Mutating a nanobody against a fungal phosphotyrosine protein phosphatase

Target, a phosphotyrosine protein phosphatase I domain-containing protein from Basidiomycota: MSGPAETKVLAVCLGNICRSPMAEGVLKQIKDENNLPVFVESAGTAAYHEGEYADERTISTLLNHGITMDSLARKVRQSDFNEFDHILAMDGSNLSNLLKIAPKNCKADVKLFGSYGDGKAIQDPYYGGQMGFSKTYEQCLKYGKAFYESLGYTLNAI

Starting nanobody and first reference, numbered sequentially: QVQLVESGGGLVQAGGSLRLSCAASGSTRIPQVMGWYRQAPGKQRDFLAVILLSGRIYYADSVKGRFTISRDNAKNTAYLQMNSLKVEDTAVYYCAASYRVNTPFSYWGQGTQVTVSS

All structures and outcomes here are computed predictions, not laboratory measurements.

1. Problem: Does Asn102→Tyr affect how the nanobody binds? Solution: It seems to: predicted binding weakens sharply. Asn102, in CDR3, hydrogen-bonds to the target's Ser71 side chain and the backbone of Asp70 and Ser71. With tyrosine, the model cannot place the nanobody reliably, perhaps because the ring is too bulky for this polar site.

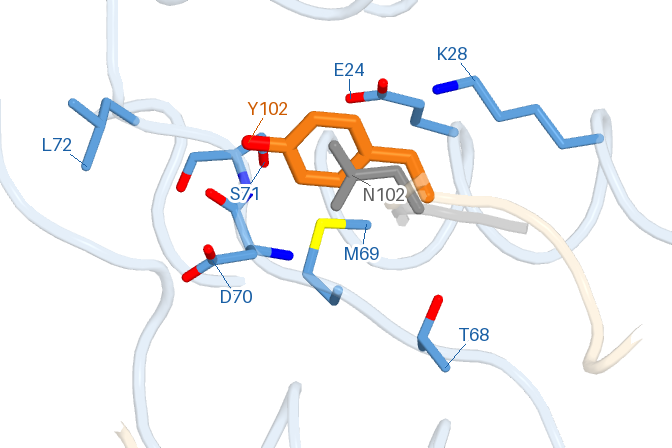
Asn102→Tyr near the target's Lys28 and Thr68 to Ser71, with the old side chain gray, the new one orange and target residues blue. Each close-up shows one of several predicted models, with close polar atoms joined by dashes; the text counts only contacts that most of the models share.

2. Problem: Characterise the effect of Arg56→Glu + Thr103→Ser. Solution: Very unfavourable: modelled binding suffers badly. Arg56, in CDR2, forms a salt bridge with the target's Asp70, while Thr103, in CDR3, bonds through its backbone to the target's Thr68. No dependable complex emerges. Glutamate might repel Asp70, but the two mutations cannot be judged separately.

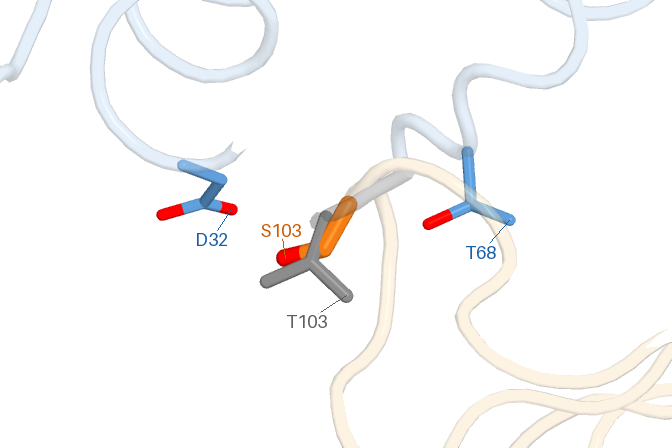
Thr103→Ser, laid onto the reference pose, beside the target's Asp32 and Thr68.

3. Problem: Is binding lost with Val33→Arg? Solution: Yes, predicted binding declines steeply. Val33, in CDR1, rests against the target's Thr68. Arginine leaves the binding position uncertain, plausibly because its long, charged side chain does not fit there.

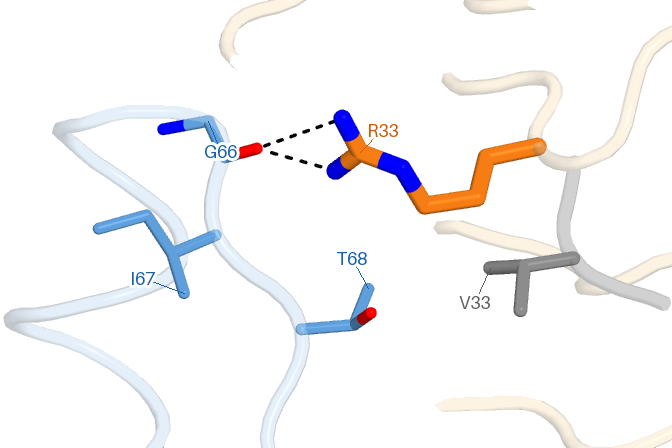
Val33→Arg beside the target's Gly66, Ile67 and Thr68.

4. Problem: Report the expected outcome of Val33→Ser. Solution: Likely comparable to the reference, which keeps valine. Serine only grazes the target's Thr68, while the nanobody's Pro104 gains contact with the target's Ile67. Staying small appears to matter more at position 33 than close packing does.

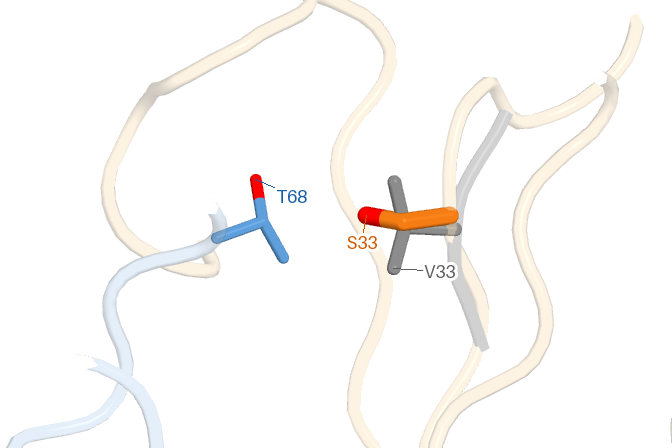
Val33→Ser beside the target's Thr68.

5. Problem: What consequence does Phe105→Arg have? Solution: Predicted binding becomes weaker. Phe105, in CDR3, lies against the target's Gly66 and Thr68 and shares a backbone hydrogen bond with Gly66. Arginine holds no lasting contact, and the nanobody's Thr103 loses its bonds to Thr68. The ring probably steadies this stretch of CDR3 against the target loop.

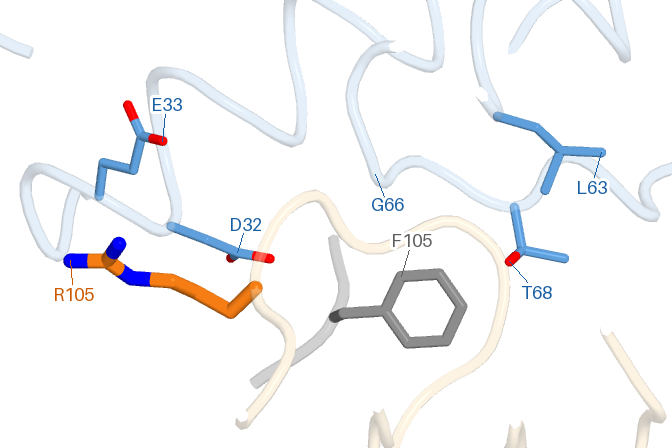
Phe105→Arg near the target's Leu63, Gly66 and Thr68.

6. Problem: What does Leu52→Tyr do to affinity? Solution: It raises predicted affinity, and this design becomes the reference. Both side chains, in CDR2, sit against the target's Asp70, so the contacts do not explain the gain. The broader ring may simply cover the loop better.

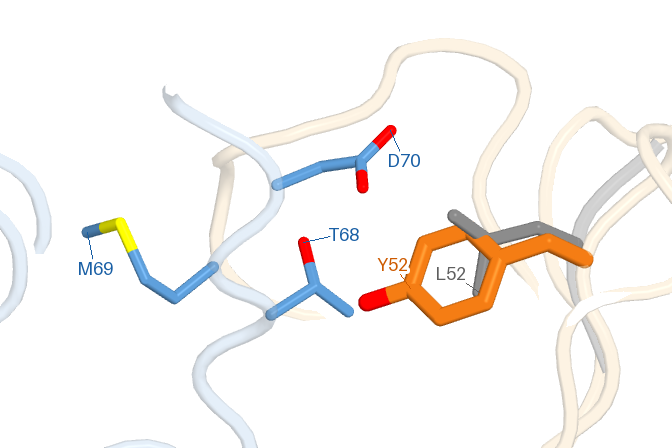
Leu52→Tyr beside the target's Thr68, Met69 and Asp70.

7. Problem: Does Arg56→Glu + Thr103→Ile affect binding? Solution: It seems to: computed binding weakens drastically. The model finds no convincing arrangement to replace the one held by Arg56's salt bridge and Thr103's backbone bonds. Glutamate at nanobody position 56 is shared with design 2, making charge reversal the natural suspect, though it is never tested alone.

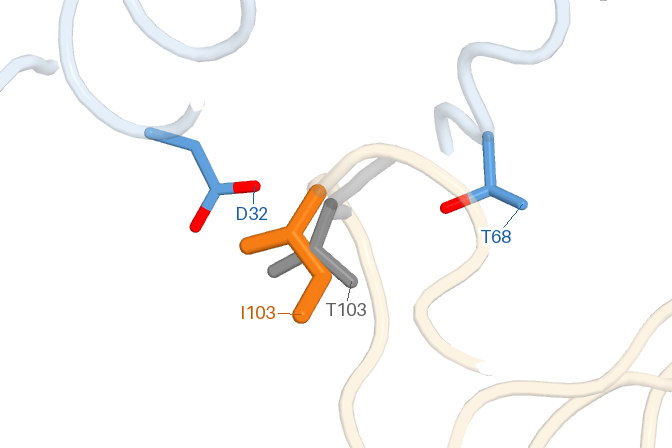
Thr103→Ile beside the target's Asp32 and Thr68.

8. Problem: Characterise the effect of Pro104→Leu. Solution: Favourable: predicted binding improves, and the mutation joins Tyr52 in the reference. Proline, in CDR3, touches Gln29 on a target helix. Leucine keeps that contact and reaches the target's Glu33, while the nanobody's Thr103 gains a hydrogen bond to the target's Asp32. Longer reach and a freer backbone may both help.

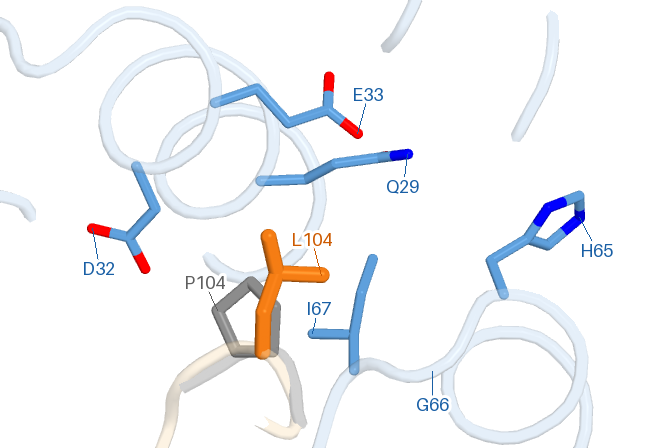
Pro104→Leu near the target's Gln29, Asp32 and Glu33.

9. Problem: Is binding lost with Arg56→Val? Solution: Yes, modelled binding declines. Valine still touches the target's Tyr53 but cannot form the salt bridge with Asp70. New contacts, including a salt bridge from the nanobody's Lys64 to the target's Glu56, do not compensate. This single mutation suggests that the positive charge beside Asp70 matters.

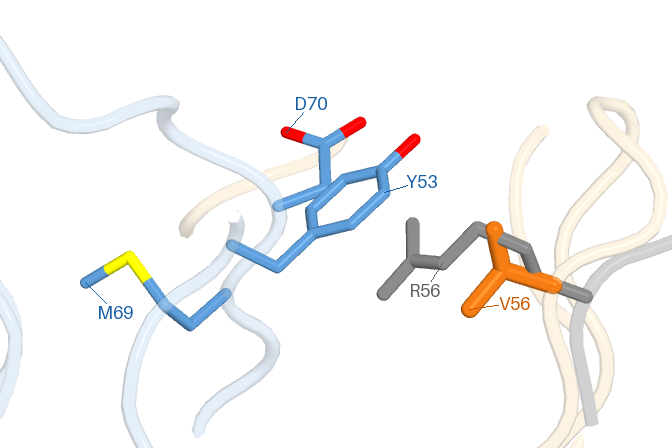
Arg56→Val near the target's Tyr53, Met69 and Asp70.

10. Problem: Report the expected outcome of Asn102→Asp + Thr103→Ala. Solution: Likely comparable to the reference, so neither is kept. Aspartate preserves asparagine's hydrogen bonds to the backbone of the target's Asp70 and Ser71, but lies near the like-charged target Glu24. Alanine keeps the backbone bonds to Thr68 and drops the bond to the target's Asp32, which now pairs with the nanobody's Arg100. Gains and losses may cancel.

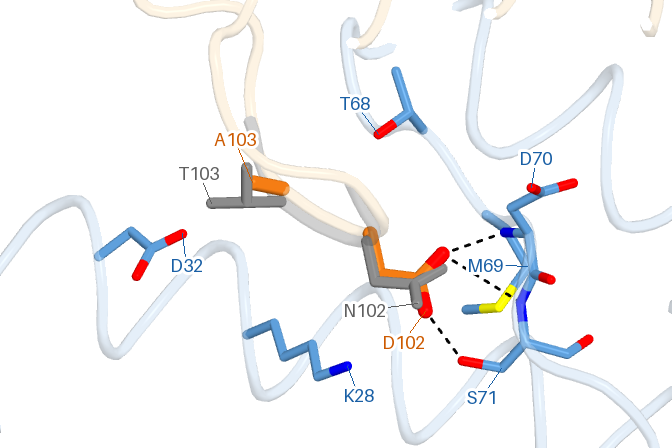
Asn102→Asp + Thr103→Ala near the target's Lys28, Asp32 and Thr68 to Ser71.

11. Problem: What consequence does Asn102→Leu have? Solution: Predicted binding becomes much weaker. Leucine nestles against the target's Lys28, Met69 and Asp70, but asparagine's hydrogen bonds to Thr68, Asp70 and Ser71 vanish. Taken with the tyrosine and aspartate designs, this suggests that the site needs a compact, hydrogen-bonding side chain.

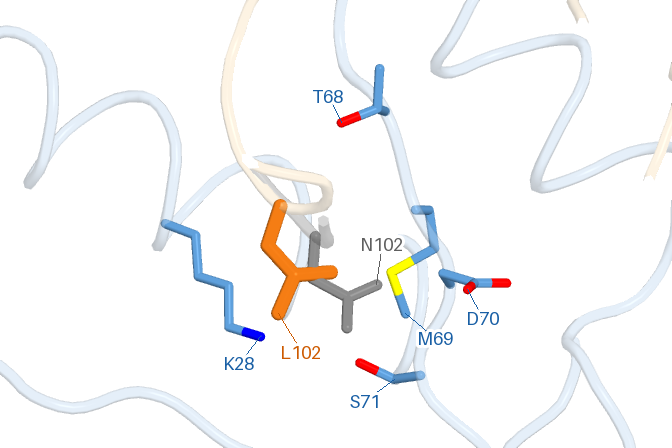
Asn102→Leu near the target's Lys28, Met69, Asp70 and Ser71.

12. Problem: What does Tyr52→Glu do to affinity? Solution: It greatly lowers predicted affinity. Tyrosine lies against the target's Asp70, whereas glutamate yields no trustworthy placement of the nanobody. Uncharged leucine and tyrosine are both accommodated here, so repulsion between the two acids is a likely cause.

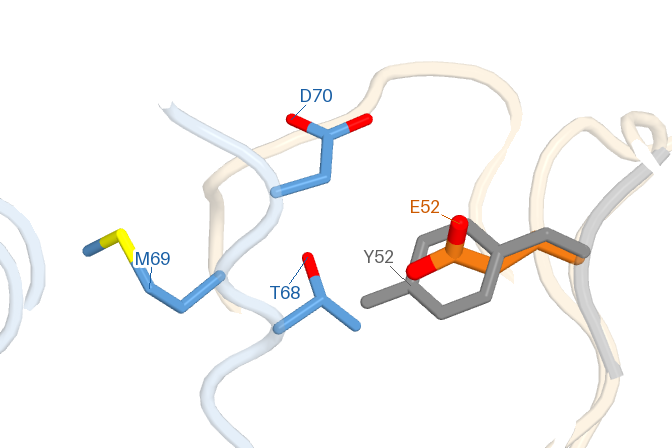
Tyr52→Glu beside the target's Thr68, Met69 and Asp70.

13. Problem: Does Thr103→Gly affect binding? Solution: It seems to: predicted binding improves, and glycine enters the reference. The backbone bonds to the target's Thr68 survive. Threonine's hydrogen bond to the target's Asp32 gives way to a salt bridge from the nanobody's Arg100, and Val101 replaces Asn102 in bonding to Thr68. Alanine in design 10 also admits that salt bridge, but alongside a second mutation, so glycine's flexibility may or may not contribute.

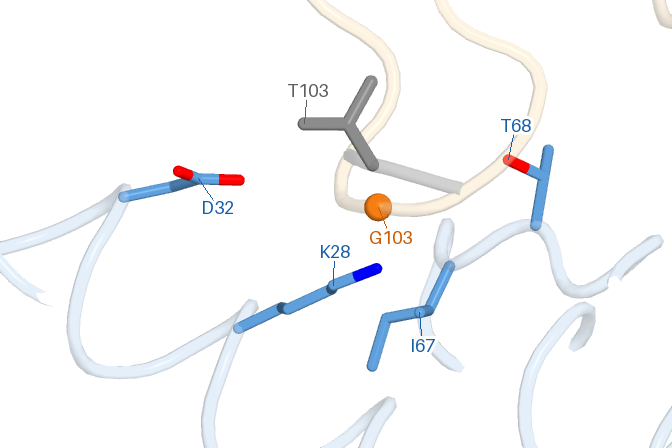
Thr103→Gly near the target's Lys28, Asp32, Ile67 and Thr68.

14. Problem: Characterise the effect of Leu104→Arg. Solution: Unfavourable: computed binding suffers. In the current reference, leucine leans on the target's Asp32. Arginine touches the target's Glu33 instead and forms no salt bridge with either acid. Nonpolar packing appears to suit this spot better than an unpaired charge.

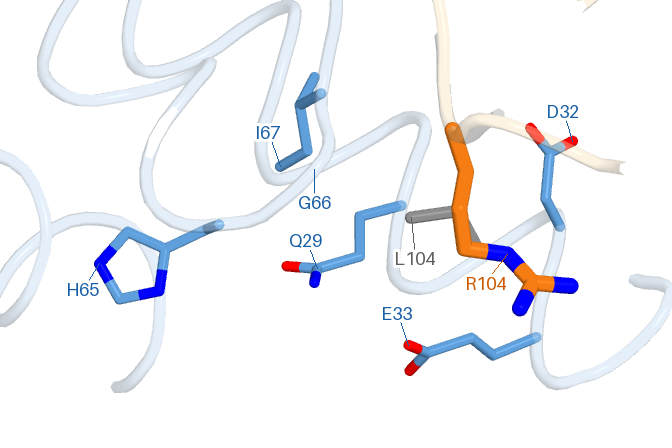
Leu104→Arg near the target's Gln29, Asp32 and Glu33.

15. Problem: Is binding lost with Tyr58→Phe + Ser98→Asn? Solution: No, it is predicted to strengthen, and both mutations are kept. In CDR2, phenylalanine retains tyrosine's contact with the target's Ile59 and adds one with the target's Glu56. Position 98, in CDR3, has no stable target contact with either residue. The visible change is at 58, but neither mutation can be credited alone.

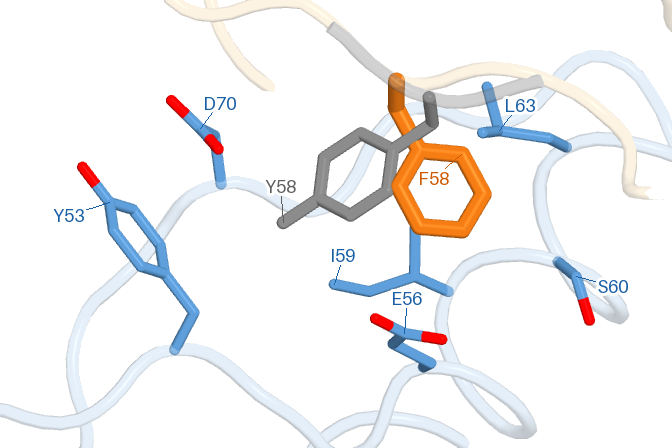
Tyr58→Phe near the target's Glu56, Ile59 and Leu63.

The best design carries Leu52→Tyr + Tyr58→Phe + Ser98→Asn + Thr103→Gly + Pro104→Leu. It is predicted to bind far better than the starting nanobody, with a confidently modelled interface.

Final sequence: QVQLVESGGGLVQAGGSLRLSCAASGSTRIPQVMGWYRQAPGKQRDFLAVIYLSGRIFYADSVKGRFTISRDNAKNTAYLQMNSLKVEDTAVYYCAANYRVNGLFSYWGQGTQVTVSS

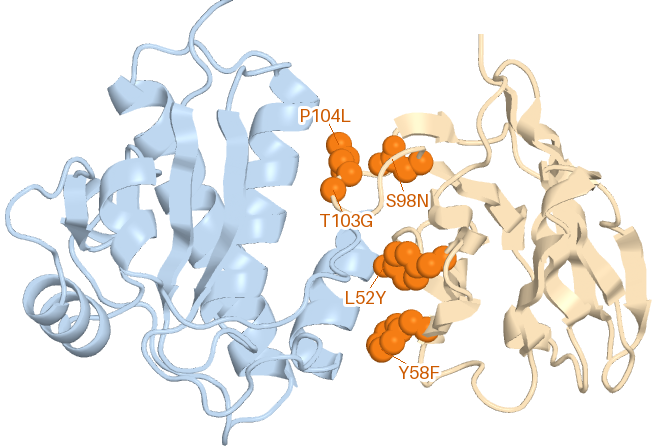
The final complex, with the target pale blue, the nanobody pale orange and side chains that differ from the start shown as orange spheres.

The predictions favour a binder that grips the target loop from Gly66 to Ser71. That grip uses backbone bonds from nanobody positions 101, 103 and 105, with glycine preferred at 103, a compact polar residue such as asparagine at 102 and phenylalanine at 105. Around the target's Asp70, they favour tyrosine at 52 and arginine at 56. At the target's Asp32 and Glu33, they favour leucine at 104 and room for the nanobody's Arg100 to form its salt bridge. The nanobody's Tyr37, Phe47, Val50 and Phe58 cover the helix bearing the target's Ile59 and Leu63, though none is tested alone.

The predictions disfavour glutamate facing Asp70, loss of the nanobody's Arg56, and leucine or tyrosine at 102. They also disfavour arginine at 104, at 105 and at 33, where a small side chain suffices. Although the target surface offers several acids, positive charge appears useful only where it can actually pair with one.